Engineer: How does an antibody grip a site that mixes acidic, basic and greasy side chains with a glycine-rich loop offering little but backbone? Ours is a DUF6966 domain-containing protein from the Telluria group.

Target sequence: MQENVQTVLLEMASLLRAYYDTDWGKAYEKLANYIVVSPDETARRILASYGGMGSINDVVLTSAGRPLIEENNRFDLLRSQLKRLCLNSLNGPSIS

Starting antibody Fv: VH: EVQLQQSGPELVKPGASVKVSCKASGYTSSSRLVYWVKQSHGKSLEWIGYINISTGSTSYNQKFKGKATLTVDKSSSTAFMHLNSLTSEDSAVYYCARMFLEDLISKDYWGQGTSVTVSS VL: DIVLTQSPASLAVSLGQRATISCKASQSLESDGTSELNWYQQKPGQPPKLLIYAATFLASAIPARFSGSGSGTDFTLNIHPVQEEDAATYYCQQDLRLPYTFGGGTKLEIK

Computed backbone of the complex, before any changes:
Amino acid sequence: MQENVQTVLLEMASLLRAYYDTDWGKAYEKLANYIVVSPDETARRILASYGGMGSINDVVLTSAGRPLIEENNRFDLLRSQLKRLCLNSLNGPSIS
Amino acid sequence: EVQLQQSGPELVKPGASVKVSCKASGYTSSSRLVYWVKQSHGKSLEWIGYINISTGSTSYNQKFKGKATLTVDKSSSTAFMHLNSLTSEDSAVYYCARMFLEDLISKDYWGQGTSVTVSS
Amino acid sequence: DIVLTQSPASLAVSLGQRATISCKASQSLESDGTSELNWYQQKPGQPPKLLIYAATFLASAIPARFSGSGSGTDFTLNIHPVQEEDAATYYCQQDLRLPYTFGGGTKLEIK
């Protein structure tokens, strides 16, 4: 099942706020608002968060200094899904 | 504005240890990873490892296990890299790097580099 | 570890011409529809600066004269038209698998 980009962003933001970094979580929440009004520009901004060292690709969710198994598995799925959805949006596999 | 400030150059003898610091200024982040990279004179970059400054969790390149130890002072959000048992092969410039959010976009920031020279 | 091999080791390019730098990975860098290959510029006495991420996307505030291409194991950085401030060393870097690795670097000089 393909999820809406906004839904994926909000779920990732919730996990980031809880188990990583509130600033990342707030940024992803803002992107979830922007994707509705400026989808192409927002998709490019989302993809920018995958670039360089220390990007979203390097996130490991932790609690009390220990990695979380179930939450990281879910986050890995969402992270991959978000990237694919944004690339598809920009590259035009659109059915129109 | 975000800046990463590293400690100054080190000139040391073989067998000594050094401790390089990396502190963010102008912005405080509670759970960002700090990456450490080595650049030997006239050579490419090597990734040493990272530390999560919120939890103290680390990951090391196998090549640097036993050579580098990454730590953090959570109260000041300052990361440290301790290099032990130095040899001439450890002479290099060492960089720290972090990722910050700027205008909703991830952006990497690098420290200015710390030169470590091990006299032979 | 994933080995990145850059070529050439150095090149000299006339102002306004095209510089082309190659990076080959020892294994595929594909992940979910993109290749996890970045390009950095480094000038003497300065830290690296991100130019290109995911093989083809410009990083924030990078001029359009920089472009990346390739996928899988073969990647190219192009600079056209080359300007004086582009004199630097260029590194490819993969962030698909730990430990992250860098290419050997390519020094660009302006004739």
């Amino acid at each position: 099942m393909q999820e809406n980009v906004q839904t994926v962003l909000l779920e990732m933001a919730s996990l980031l706020r809880a188990y990583y970094d509130t600033d990342w979580g707030k940024a992803y929440e803002k992107l979830a608002n922007y994707i509705v009004v400026s989808p192409d520009e927002t998709a490019r901004r989302i993809l920018a968060s995958y670039g360089g060292m220390g990007s979203i690709n390097d996130v490991v969710l932790t609690s009390a200094g220990r990695p979380l198994i179930e939450e990281n598995n879910r986050f890995d799925l969402l992270r991959s899904q978000l990237k694919r959805l944004c690339l598809n949006s920009l590259n035009g596999p659109s059915i129109s | 504005e975000v800046q990463l400030q590293q400690s100054g150059p080190e000139l040391v003898k073989p067998g000594a240890s050094v401790k390089v610091s990396c502190k963010a200024s102008g912005y405080t982040s509670s759970s960002r990873l700090v990456y450490w990279v080595k650049q030997s004179h006239g050579k490419s970059l090597e990734w040493i490892g990272y530390i999560n400054i919120s939890t103290g969790s680390t990951s090391y390149n196998q090549k640097f296990k036993g050579k580098a130890t990454l730590t953090v002072d959570k109260s000041s959000s300052t990361a440290f890299m301790h290099l032990n048992s130095l040899t001439s092969e450890d002479s290099a410039v060492y960089y720290c790097a972090r990722m910050f959010l700027e205008d909703l976009i991830s952006k990497d920031y690098w420290g200015q580099g710390t030169s470590v020279t091990v006299s032979s | 570890d994933i080995v990145l091999t850059q070529s050439p080791a150095s090149l000299a390019v006339s102002l306004g011409q095209r510089a082309t730098i190659s990076c080959k990975a020892s294994q595929s860098l594909e992940s979910d529809g993109t290749s996890e290959l970045n390009w950095y510029q480094q000038k003497p006495g300065q830290p690296p600066k991100l130019l290109i991420y995911a093989a083809t996307f410009l990083a924030s505030a990078i001029p359009a004269r920089f472009s990346g291409s390739g996928s899988g194991t073969d990647f190219t950085l192009n600079i056209h038209p080359v300007q004086e401030e582009d004199a630097a060393t260029y590194y490819c870097q993969q962030d698909l698998r730990l430990p992250y690795t860098f290419g050997g670097g390519t020094k660009l000089e302006i004739k």

Analyst: It has to match each patch separately. All structures and binding effects here are computed predictions, not measurements. H: and L: mark the heavy and light chains, each numbered sequentially, and unprefixed residues are the target's.

Engineer: The first step changes H:serine 31 to phenylalanine in CDR-H1. The serine lies against Tyr20 and Asp21, hydrogen-bonding to the former's backbone and to the latter.

Analyst: Predicted affinity is about the same, so the parent sequence, our best so far, stands. The ring touches only Asp21, and its packing may offset the lost bonds.

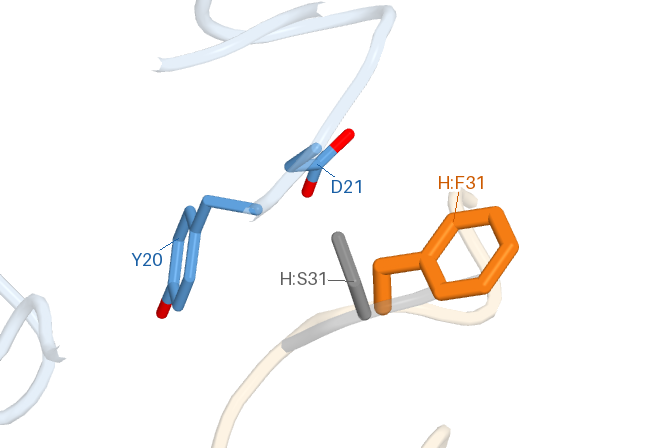
H:serine 31 to phenylalanine near Tyr20 and Asp21, with the old side chain gray, the new one orange and target residues blue. Here and below, any dashes link polar atoms that lie close in one sampled model; the discussion ignores those that don't recur across predictions.

Engineer: What about H:leucine 101 to methionine in CDR-H3, where leucine rests on Trp24 and Ala27?

Analyst: The modelled interface holds level, and leucine stays. Methionine keeps those contacts and reaches Ser49, so either nonpolar chain seems to suit this patch.

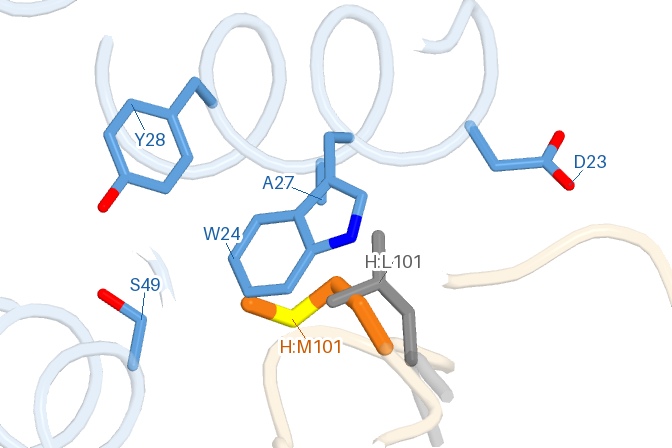
H:leucine 101 to methionine, with Asp23, Trp24, Ala27, Tyr28 and Ser49.

Engineer: And H:tyrosine 50 to tryptophan in CDR-H2? The tyrosine has no lasting target contact.

Analyst: That is a better predicted binder and becomes the parent sequence. Tryptophan only grazes Asp58, while H:Arg32 gains packing on Asp21 and L:Asp32 on Lys83, and some CDR-H3 contacts fade. The larger ring may act indirectly, by reseating the loops.

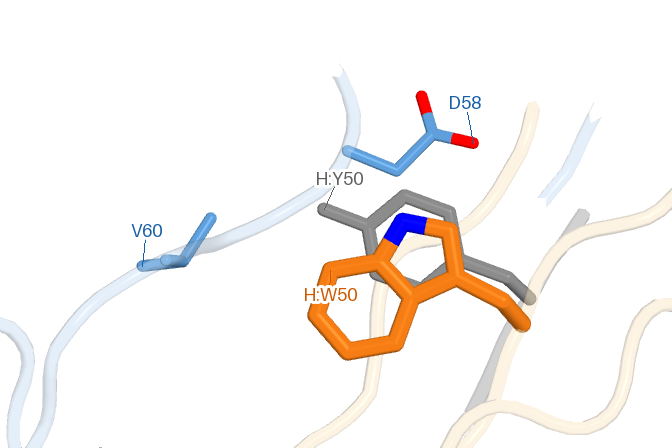
H:tyrosine 50 to tryptophan, with Asp58 and Val60.

Engineer: Take H:serine 30 to glutamate with H:leucine 104 to arginine. The serine brushes Asp21, Asp23 and Trp24; the leucine lies along a helix, on Ala27, Lys30, Leu31 and Tyr34.

Analyst: Predicted affinity is far lower, and both are dropped. No reliable binding arrangement emerges. Glutamate might repel the aspartates, and arginine might fit badly on a largely nonpolar patch beside Lys30, but their effects cannot be separated.

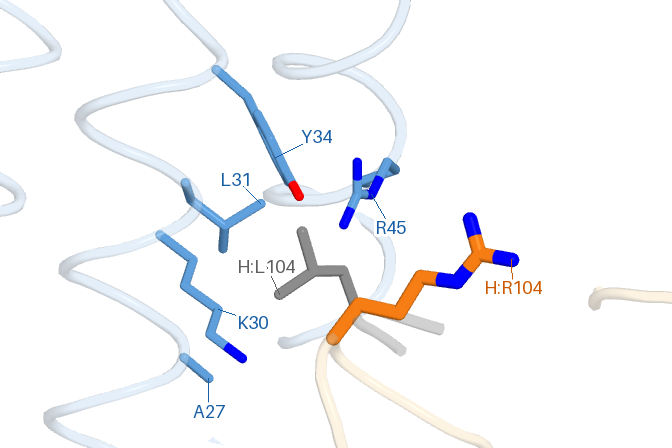
H:leucine 104 to arginine, with Ala27, Lys30, Leu31, Tyr34 and Arg45.

Engineer: How does H:serine 57 to glycine fare? This CDR-H2 serine just skims Gly65.

Analyst: It makes no appreciable difference to predicted binding, so serine remains. Glycine has no persistent contact, and this edge probably contributes little.

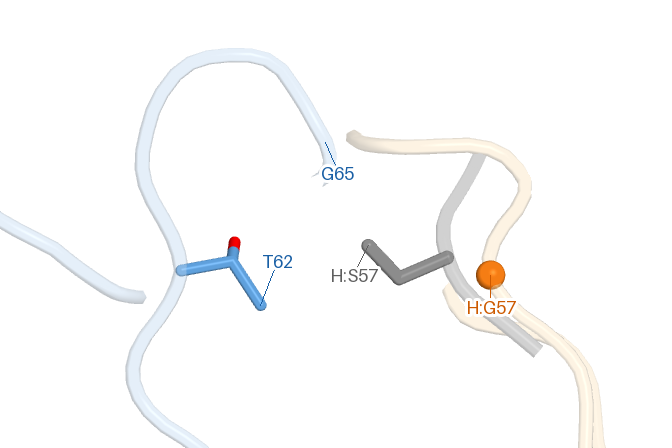
H:serine 57 to glycine, with Thr62 and Gly65.

Engineer: Consider H:leucine 33 to proline with L:serine 31 to arginine. The leucine presses on Asp58, and the serine, in CDR-L1, bonds through its backbone to Lys83.

Analyst: The modelled interface improves, and both carry forward. Proline lightly touches Tyr20, arginine preserves the backbone bond, and H:Tyr27 gains a hydrogen bond to Asp23. Proline may stiffen CDR-H1 or uncover the Asp58 carboxylate, though neither substitution can be credited alone.

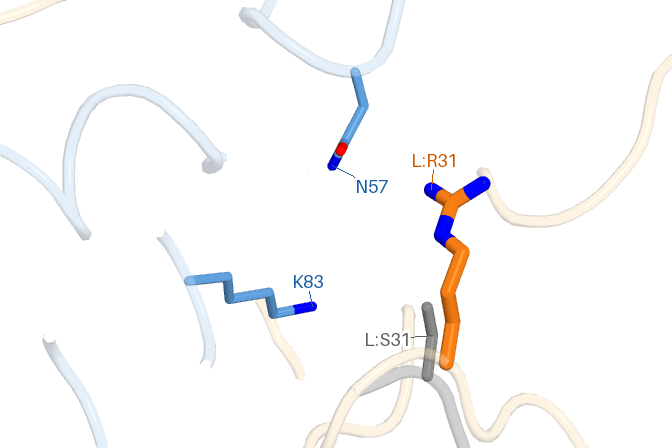
L:serine 31 to arginine, with Asn57 and Lys83.

Engineer: Then L:arginine 31 to proline with L:threonine 34 to leucine? Besides the arginine's backbone bond, the threonine hydrogen-bonds to Lys83 and packs against it and Leu87.

Analyst: This is a much poorer predicted binder, and the parent sequence stays. The complex has no dependable geometry. Proline could distort the loop, and leucine lacks threonine's hydroxyl, so either might upset the hold on Lys83.

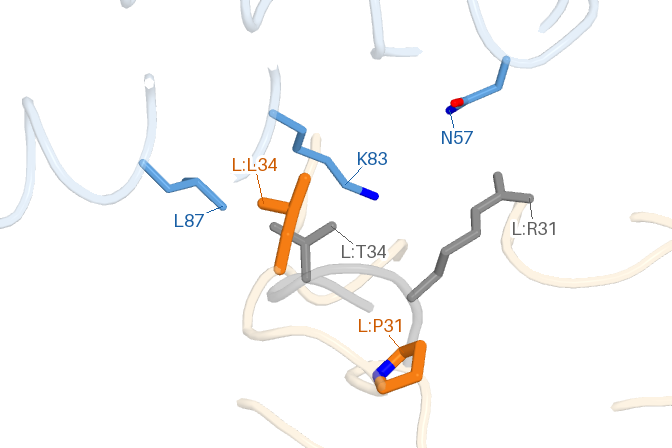
L:threonine 34 to leucine and L:arginine 31 to proline, with Asn57, Lys83 and Leu87.

Engineer: This step combines H:serine 29 to phenylalanine, H:isoleucine 53 to leucine and H:methionine 99 to tyrosine. Only the methionine, in CDR-H3, has steady contacts, with Gly52 and Gly54.

Analyst: Predicted affinity is essentially unchanged, and none is kept. Tyrosine meets Trp24, Gly54 and Ser55 and bonds to the Ala48 backbone, while the other new residues stay unengaged. Losses elsewhere, including the H:Asp103 backbone bond to Arg45, may cancel those gains.

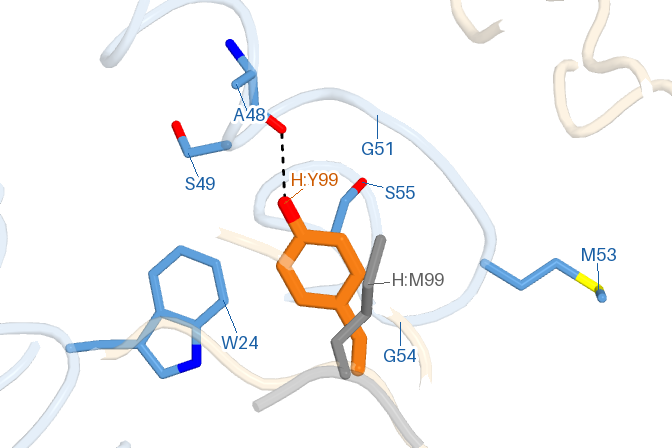
H:methionine 99 to tyrosine, with Trp24, Ala48, Ser49, Gly51, Met53, Gly54 and Ser55.

Engineer: What of H:serine 31 to leucine, H:arginine 32 to glutamine and H:methionine 99 to lysine? The serine now only grazes Tyr20 and Asp21, the arginine leans on Trp24, and the methionine covers Gly52 and Gly54.

Analyst: Together they give a better predicted binder, the new parent sequence. Leucine makes no steady contact. Glutamine packs on and hydrogen-bonds to Asp21, and its backbone bonds to Trp24. Lysine lies along Trp24 and Gly54 and bonds to the Gly51 backbone, plausibly because a slender chain with an amine tip suits exposed carbonyls. H:Tyr35 loses its bonds to Gly54 and Asp58. The credit belongs to the set.

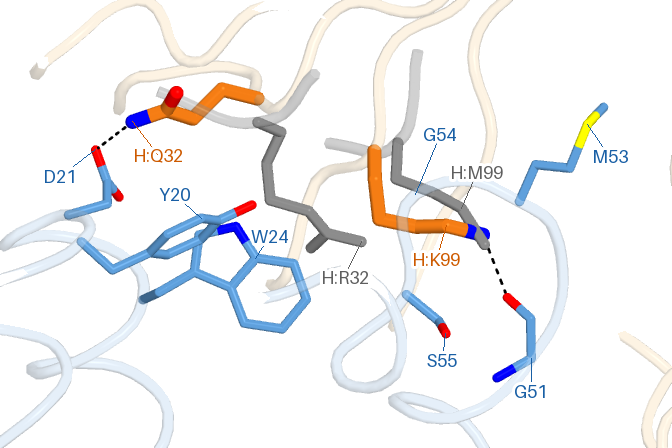
H:methionine 99 to lysine and H:arginine 32 to glutamine, with Tyr20, Asp21, Trp24, Gly51, Met53, Gly54 and Ser55.

Engineer: Now H:aspartate 103 to tryptophan with L:arginine 31 to asparagine. The aspartate skims Lys30 and Arg45; the arginine has its backbone bond to Lys83.

Analyst: The modelled interface deteriorates sharply, so neither survives. Asparagine retains the bond, and tryptophan settles on Lys30, Leu31 and Tyr34, but H:Leu104 loses Leu31 and L:Phe57 loses Leu87. The ring may crowd its neighbor, although losing the arginine could equally be responsible.

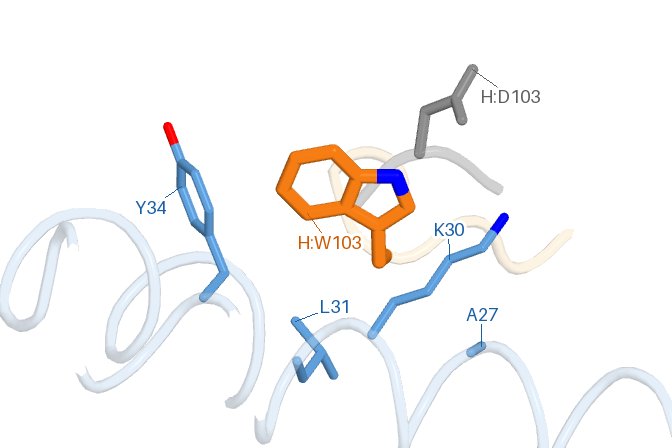
H:aspartate 103 to tryptophan, with Ala27, Lys30, Leu31 and Tyr34.

Engineer: And L:tyrosine 100 to glutamate in CDR-L3? The tyrosine packs on Asp58 and hydrogen-bonds to it.

Analyst: Predicted affinity is lower, and tyrosine is retained. Glutamate puts a negative charge close to Asp58, probably trading a hydrogen bond for repulsion. H:Gln32 also loses its bonds to Asp21 and Trp24.

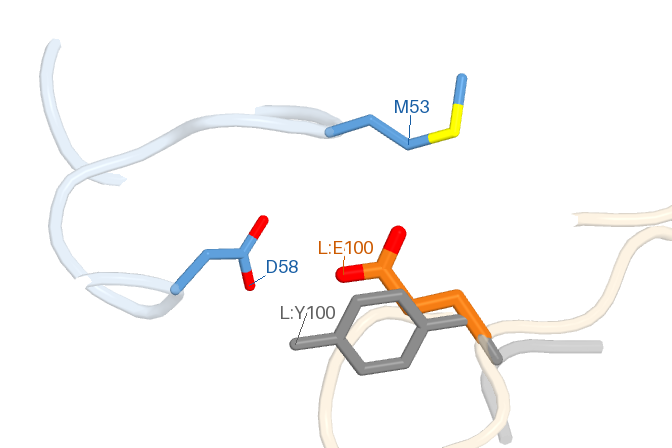
L:tyrosine 100 to glutamate, with Met53 and Asp58.

Engineer: What happens with H:glutamine 32 to arginine, restoring the starting residue? Glutamine has its contacts with Asp21 and its backbone bond to Trp24.

Analyst: The result is a poorer predicted binder, so glutamine stays. Arginine only packs on Asp21, without the salt bridge it made in the starting design. H:Ser30, H:Asn52 and H:Ser54 lose bonds to Asp23, Tyr20 and Asp21 respectively. In this background, the smaller amide seems to fit the network better than an opposite charge does.

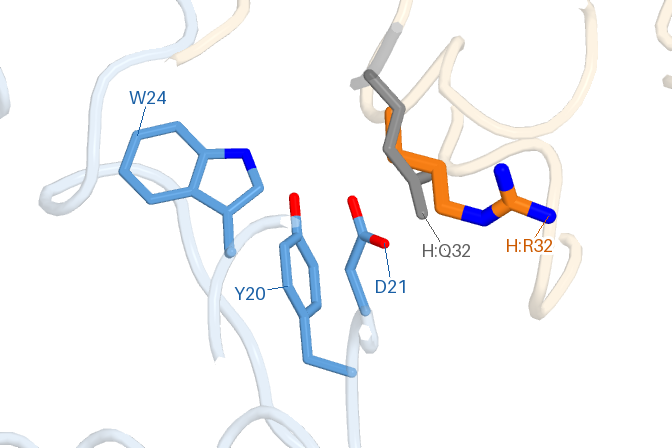
H:glutamine 32 to arginine, with Tyr20, Asp21 and Trp24.

Engineer: How about L:arginine 31 to leucine by itself, at the backbone bond to Lys83?

Analyst: Predicted affinity is much lower, and arginine keeps its place. Leucine makes the same bond, while distant CDR-H1 contacts rearrange. The side chain evidently matters in the model, but the contacts do not explain why.

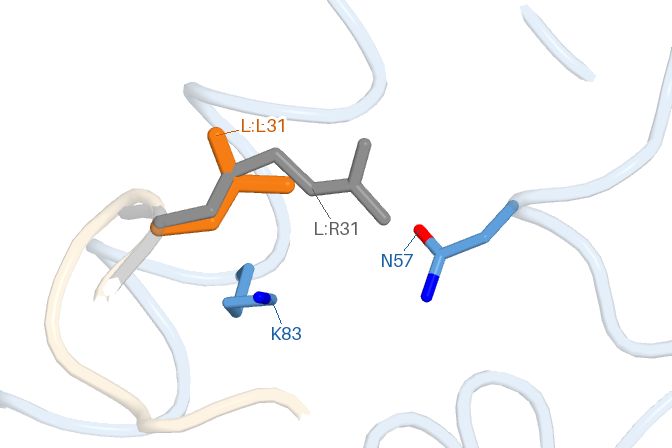
L:arginine 31 to leucine, with Asn57 and Lys83.

Engineer: Take L:aspartate 95 to threonine in CDR-L3. The aspartate lightly touches Gly52 and Met53.

Analyst: The modelled interface improves, and threonine joins the parent sequence. It touches the same residues just as lightly, while L:Arg31 gains packing on Asn57 and L:Phe102 leaves Met53. A neutral residue may be cheaper to bury beside this uncharged stretch.

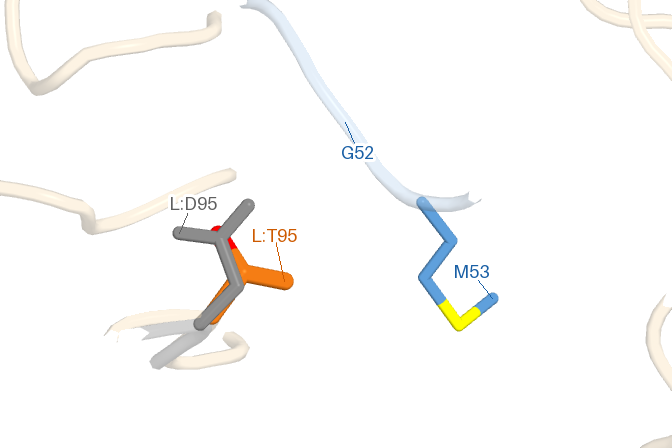
L:aspartate 95 to threonine, with Gly52 and Met53.

Engineer: And H:tyrosine 35 to serine in CDR-H1, where the ring lies against Met53 and Gly54?

Analyst: Predicted affinity is higher, and serine is adopted. It still touches Met53, and framework H:Val37 gains that contact, though H:Trp47 and L:Tyr100 lose theirs. With its hydrogen bonds already gone, the tyrosine may have been taking up room that Met53 can use.

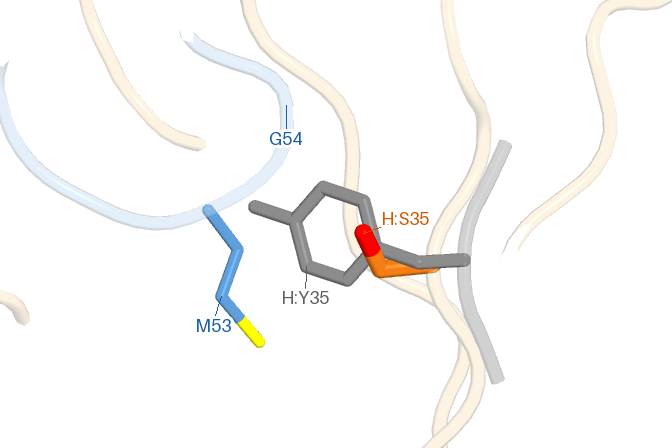
H:tyrosine 35 to serine, with Met53 and Gly54.

Engineer: Which design comes out best overall?

Analyst: That one, a far better predicted binder than the start, with a confidently modelled interface. It carries H:Leu31, H:Gln32, H:Pro33, H:Ser35, H:Trp50, H:Lys99, L:Arg31 and L:Thr95.

Final sequence: VH: EVQLQQSGPELVKPGASVKVSCKASGYTSSLQPVSWVKQSHGKSLEWIGWINISTGSTSYNQKFKGKATLTVDKSSSTAFMHLNSLTSEDSAVYYCARKFLEDLISKDYWGQGTSVTVSS VL: DIVLTQSPASLAVSLGQRATISCKASQSLERDGTSELNWYQQKPGQPPKLLIYAATFLASAIPARFSGSGSGTDFTLNIHPVQEEDAATYYCQQTLRLPYTFGGGTKLEIK

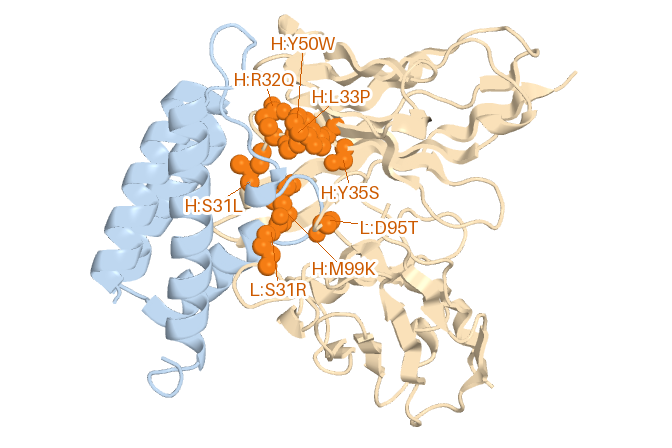
The whole final complex, with the target pale blue, the binder pale orange and side chains that differ from the start as orange spheres.

Engineer: So what does this target want from a binder?

Analyst: The predictions favor room for Met53 between the chains, with small H:Ser35 alongside H:Val37, H:Trp110 and L:Gln93, and neutral L:Thr95 nearby. They also favor a large aromatic at H:Trp50, despite its scant contact. Neutral hydrogen-bonding residues suit the acids: H:Gln32 and H:Ser54 by Asp21, and L:Tyr100 at Asp58. H:Lys99 and L:Tyr53 bond to exposed backbone, while nonpolar H:Leu101, H:Leu104, H:Ile105 and L:Phe57 cover the helices. Polar L:Thr34 and acidic L:Asp32 and L:Glu36 meet the basic patch at Lys83 and Arg84, although many of these residues were never varied alone.

The predictions disfavor an acid facing Asp58, arginine in place of H:Gln32, and leucine in place of L:Arg31. With less certainty, since they come from paired substitutions, they also warn against charge at H:Leu104, an acid at H:Ser30, bulk at H:Asp103 and losing the L:Thr34 hydroxyl.